Interviewer: The target is a bacterial VOC family protein: MIRGFDHIVLTVSDPEATAAFYDRALGLPMLRQGGRLAMACGSQKINLHRAGAEIVPHAARPTPGGADFCLRASCPLDAVIRRLEEAGVALEMGPVQRSGALGSMQSVYFRDLDGNLVEIADYQGID

The starting binder is a nanobody, numbered sequentially along its chain: QVQLQESGGGLVQAGGSLRLSCAASGSGIRLLQVGWYRQAPGKEREFVAAIYLNGYTNYADSVKGRFTISRDNAKNTVYLQMNSLKPEDTAVYYCAVIVLTGELGSYWGQGTQVTVSS

Designer: All structures and binding outcomes here are computed predictions, and none has been measured.

Interviewer: Do R30V and Y52E together strengthen the nanobody's binding?

Designer: No, predicted binding gets far weaker. In the starting binder, Arg30 in CDR1 forms a salt bridge with the target's Asp14, while Tyr52 in CDR2 lies against target residues Arg111, Leu113, Asp114 and Gly115. The mutant has no reliable bound structure. Valine cannot make that salt bridge, and glutamate puts a negative charge near Asp114, so either could be responsible.

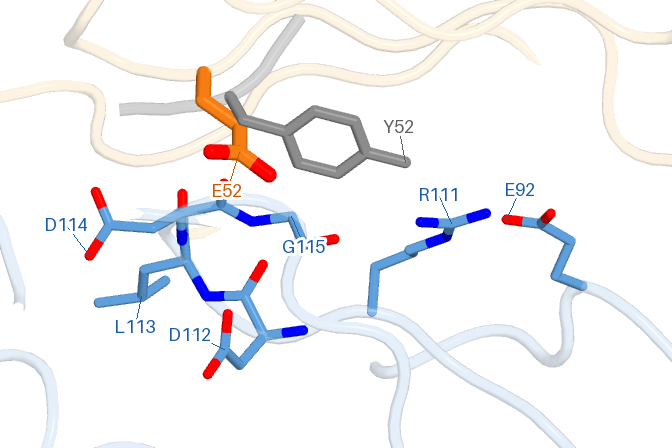
Y52E overlaid on the earlier design's pose near target Arg111 to Gly115, with the old side chain gray, the new one orange and target residues blue. Only one of the repeated predictions is pictured each time, with dashes for its possible hydrogen bonds; a bond that most other predictions lack is treated as absent in the text.

Interviewer: Do N58S and S106A compromise binding relative to the incumbent, our best design so far?

Designer: No, the mutant is predicted to roughly match it. In CDR2, Ser58 keeps Asn58's hydrogen bond to the target's Glu92. In CDR3, Ala106 gives up serine's hydrogen bonds to the target backbone at Ala87 and Gly88 but rests against Gly88. The binder's Phe47 also gains contact with Glu92. These changes may balance out, and neither substitution is kept.

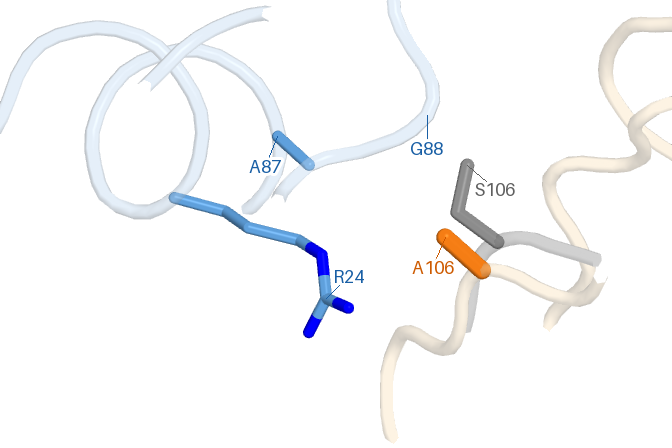
S106A beside target Arg24, Ala87 and Gly88.

Interviewer: What does Y52L do to affinity?

Designer: It lowers predicted affinity sharply, leaving no dependable pose. Leucine is hydrophobic, but lacks tyrosine's flat ring and hydroxyl, so it probably cannot cover the target's loop around Leu113 in the same way.

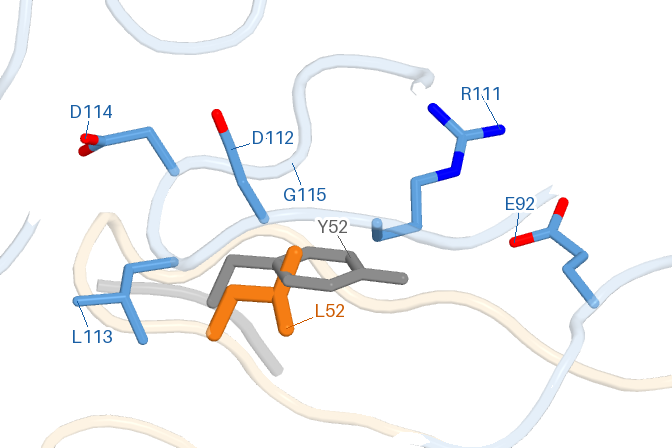
Y52L near target Arg111 to Gly115.

Interviewer: Does L53F strengthen binding?

Designer: No, modelled binding is much weaker. The binder's Leu53, in CDR2, nestles against the target's Ser13 and Leu113 and forms a backbone-to-backbone hydrogen bond with Leu113. The mutant's placement is uncertain, but a bulkier ring could plausibly hold those backbones apart.

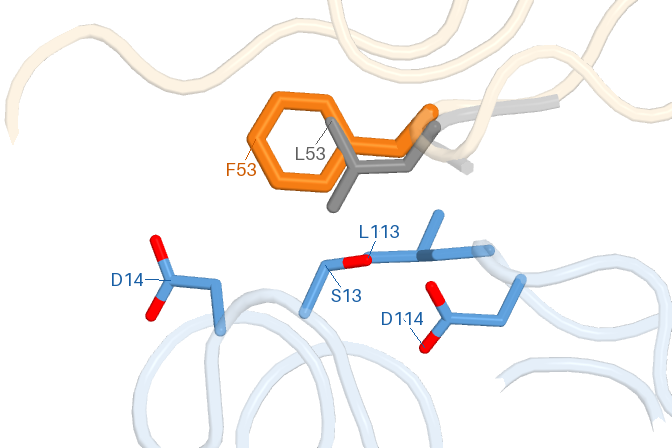
L53F near target Ser13, Asp14, Leu113 and Asp114.

Interviewer: Do N54S and L100F compromise binding?

Designer: No, they are a predicted improvement, and this mutant becomes the incumbent. In CDR2, Asn54 touches the target's Asp114 and hydrogen-bonds to the backbone of Pro64 and Asp114. Ser54 loses the Pro64 bond but sits against both residues, keeps the bond to Asp114's backbone, and adds one from its own backbone to Asp114. In CDR3, Leu100 has no consistent target contact, and Phe100 only grazes the target's Ala20. A snugger serine may explain the gain, but the two effects cannot be separated.

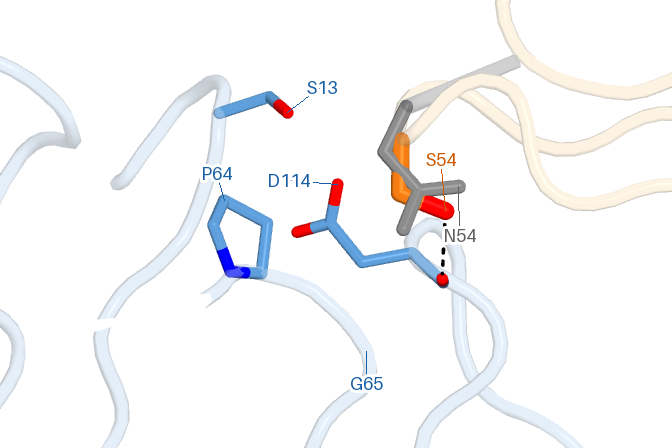
N54S beside target Ser13, Pro64, Gly65 and Asp114.

Interviewer: What do L32I and L53F together do to affinity?

Designer: They lower it greatly in the prediction, and no trustworthy complex emerges. The binder's Leu32, in CDR1, normally contacts the target's Ala17 and Leu113, near Leu53's contacts with Ser13 and Leu113. L53F is already very damaging alone, so this says little about isoleucine at 32.

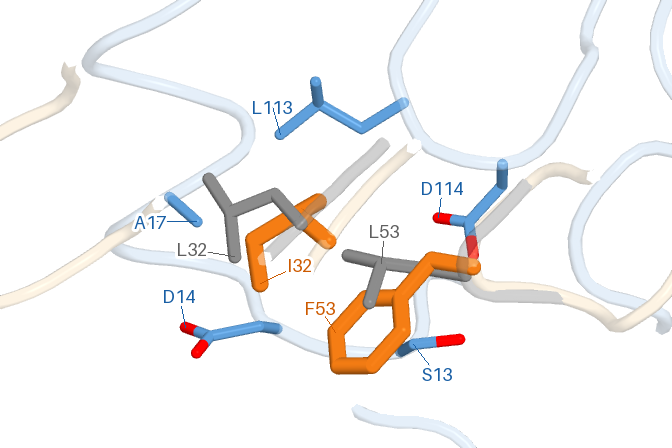
L32I and L53F near target Ser13, Ala17 and Leu113.

Interviewer: Does L53Y strengthen binding?

Designer: No, computed binding is far weaker, with no well-defined pose. Tyrosine fares like phenylalanine, which suggests that the space by the target's Ser13 and Leu113 suits leucine's shape better than a ring, with or without a hydroxyl.

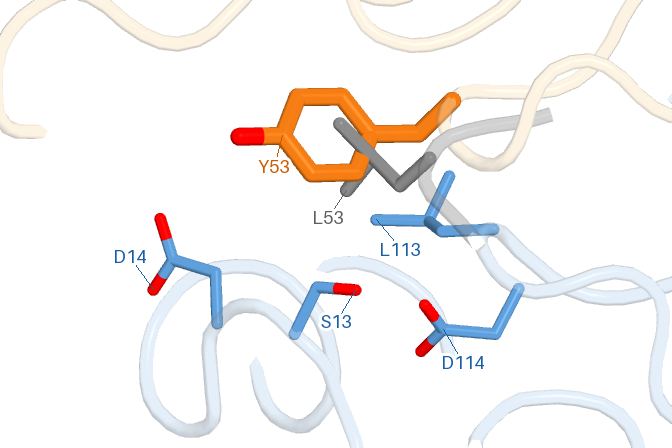
L53Y near target Ser13, Asp14, Leu113 and Asp114.

Interviewer: Does S54V compromise binding?

Designer: Yes, severely, according to the prediction, which cannot place the mutant reliably. The binder's Ser54 fits against the target's Pro64 and Asp114, hydrogen-bonding to the latter. Asparagine and serine both offer a polar side chain here. Valine cannot supply that hydrogen bond, and its branching may crowd the loop.

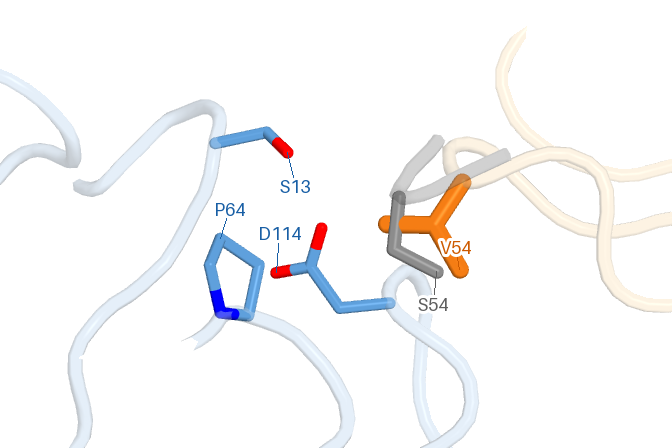
S54V near target Ser13, Pro64 and Asp114.

Interviewer: What does L104I do to affinity?

Designer: It raises predicted affinity, so it joins the incumbent. Both side chains at this CDR3 position lie against Ala20, Phe21 and Arg24 on a target helix. With isoleucine, the binder's backbone also hydrogen-bonds to Arg24, a bond present in the starting design but missing just before this substitution. Branching closer to the backbone may steady the loop while preserving hydrophobic contact.

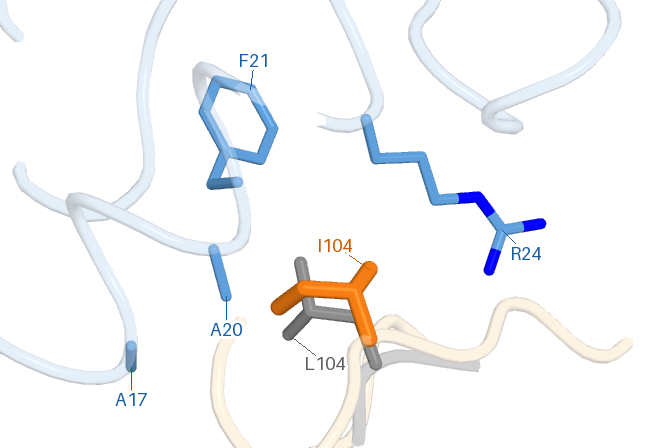
L104I beside target Ala17, Ala20, Phe21 and Arg24.

Interviewer: Do Y52F and L53E strengthen binding?

Designer: No, expected binding drops steeply, and the pose becomes uncertain. Both binder residues normally touch the target's Leu113. Phenylalanine keeps the ring at 52 but loses the hydroxyl, while glutamate at 53 brings a charge to a hydrophobic contact near the target's acidic Asp14 and Asp114. I suspect the glutamate, but this pair cannot show whether the hydroxyl is dispensable.

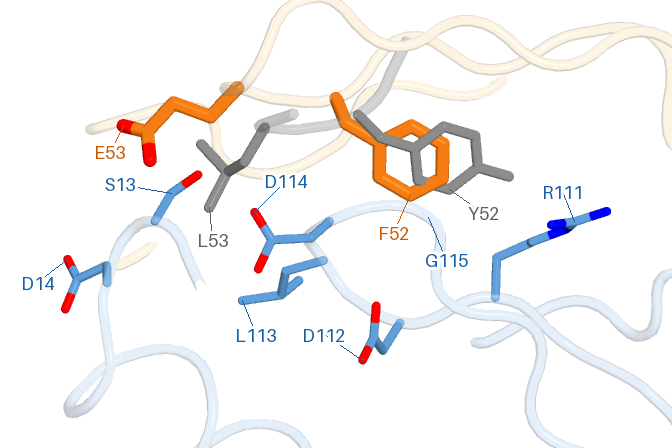
Y52F and L53E near target Ser13, Asp14 and Arg111 to Gly115.

Interviewer: Does N58K compromise binding?

Designer: No, it is a computed improvement and is carried forward. In the incumbent, the binder's Asn58 only brushes the target's Glu92, whereas Lys58 forms a salt bridge with it. The longer reach and complementary charge probably account for the gain.

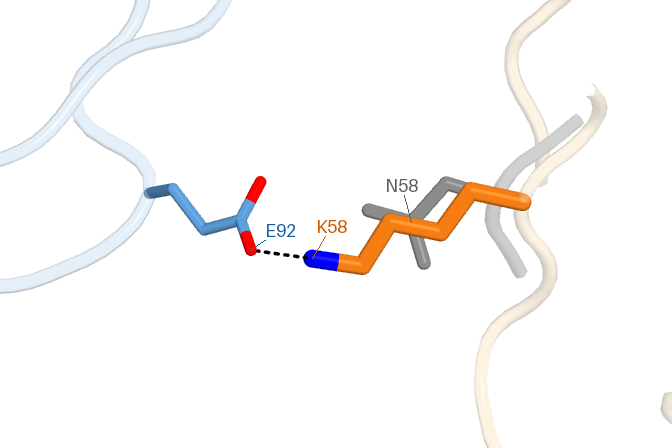
N58K beside target Glu92.

Interviewer: What does L53P do to affinity?

Designer: It lowers modelled affinity drastically, with no credible bound arrangement. Proline offers less side chain to the target's Ser13 and Leu113, restricts the backbone and has no amide hydrogen to donate. That could disrupt both Leu53's close fit and its backbone pairing with Leu113.

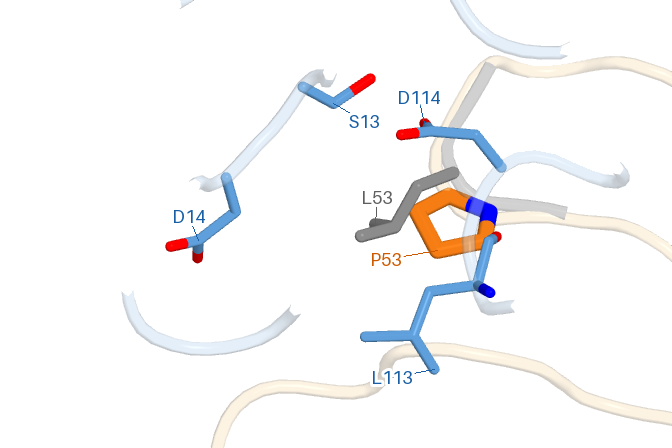
L53P overlaid on the earlier design's pose near target Ser13, Asp14, Leu113 and Asp114.

Interviewer: Does S106R strengthen binding?

Designer: No, predicted binding gets weaker. The binder's Ser106 hydrogen-bonds to the backbone of the target's Ala87. Arg106 instead touches Gly88 and bonds to its backbone, while the binder's Leu53 and Ile98 gain contact with the target's Asp114 and Leu113, respectively. These contacts don't explain the decline. Since alanine is tolerated in the earlier pair, arginine's size or charge may be the trouble.

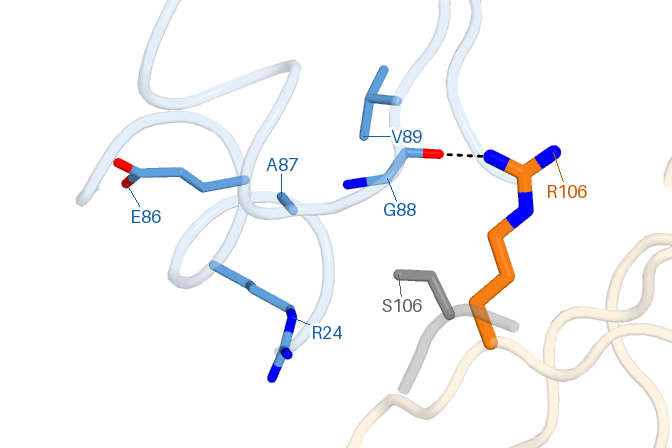
S106R beside target Arg24 and Glu86 to Val89.

Interviewer: Does I98R compromise binding?

Designer: Yes, it compromises predicted binding. In CDR3, Ile98 makes only light contact with the target's Phe21, Gly88 and Leu113. Arg98 hydrogen-bonds to Gly88's backbone, but the binder's Ile104 loses its side-chain contact with the target's Arg24, and Ser106 loses its bond to Ala87. A long, charged residue beside this hydrophobic patch seems to unsettle its neighbors.

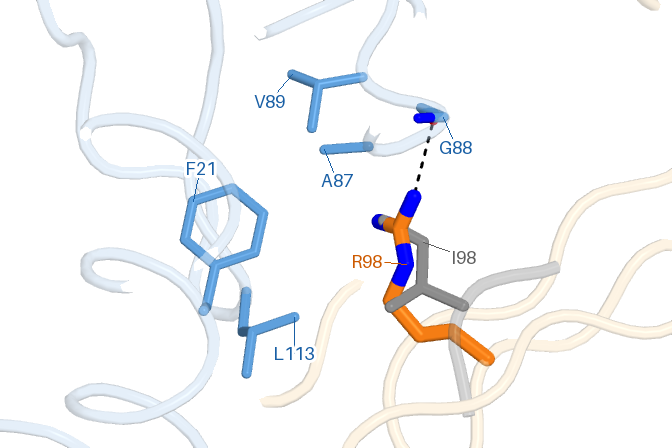
I98R beside target Phe21, Ala87, Gly88, Val89 and Leu113.

Interviewer: What does Y52K do to affinity?

Designer: It lowers computed affinity by a wide margin, and the mutant has no convincing pose. A positive charge might seem suited to the target's Asp114, but the target's Arg111 is also close. As with leucine, a flexible chain probably cannot replace the broad surface that Tyr52 lays against this loop.

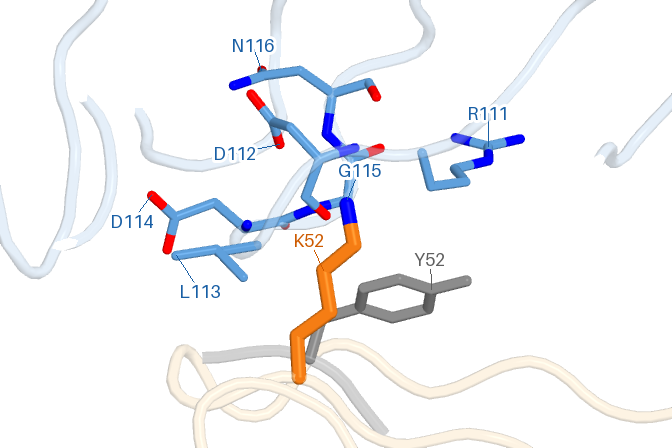
Y52K overlaid on the earlier design's pose near target Arg111 to Asn116.

Interviewer: Which design is best overall?

Designer: The one carrying N54S, N58K, L100F and L104I. It is predicted to bind far better than the starting nanobody, with a confidently modelled interface. Its sequence is: QVQLQESGGGLVQAGGSLRLSCAASGSGIRLLQVGWYRQAPGKEREFVAAIYLSGYTKYADSVKGRFTISRDNAKNTVYLQMNSLKPEDTAVYYCAVIVFTGEIGSYWGQGTQVTVSS

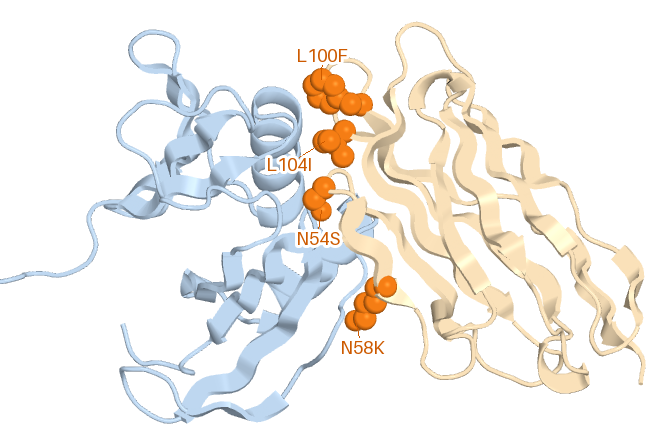
The final complex, with the target pale blue, the binder pale orange and side chains that differ from the start as orange spheres.

Interviewer: What does this target want from a binder?

Designer: The predictions favor a close CDR2 fit against the target's Arg111 to Gly115 stretch. That means tyrosine at binder position 52, leucine at 53 with its backbone bonded to Leu113, and a small polar residue such as serine at 54. The binder's Tyr56 adds contact with Arg111.

Around that core, they favor lysine at 58 opposite the target's Glu92, isoleucine at 104 against the helix bearing Ala20, Phe21 and Arg24, and a small residue at 106 near Ala87. The best design also has Arg30 paired with the target's Asp14, Leu32 against Ala17 and Leu113, and Phe100 against Ala17, though no mutant isolates their contributions.

The predictions argue against leucine or lysine at 52, aromatic rings or proline at 53, valine at 54, and arginine at 98 or 106. Glutamate at 52 or 53 is also suspect, although it appears only in pairs. Added positive charge is favored where it meets an acidic partner, as at 58, and disfavored where its new bond reaches only the target's backbone.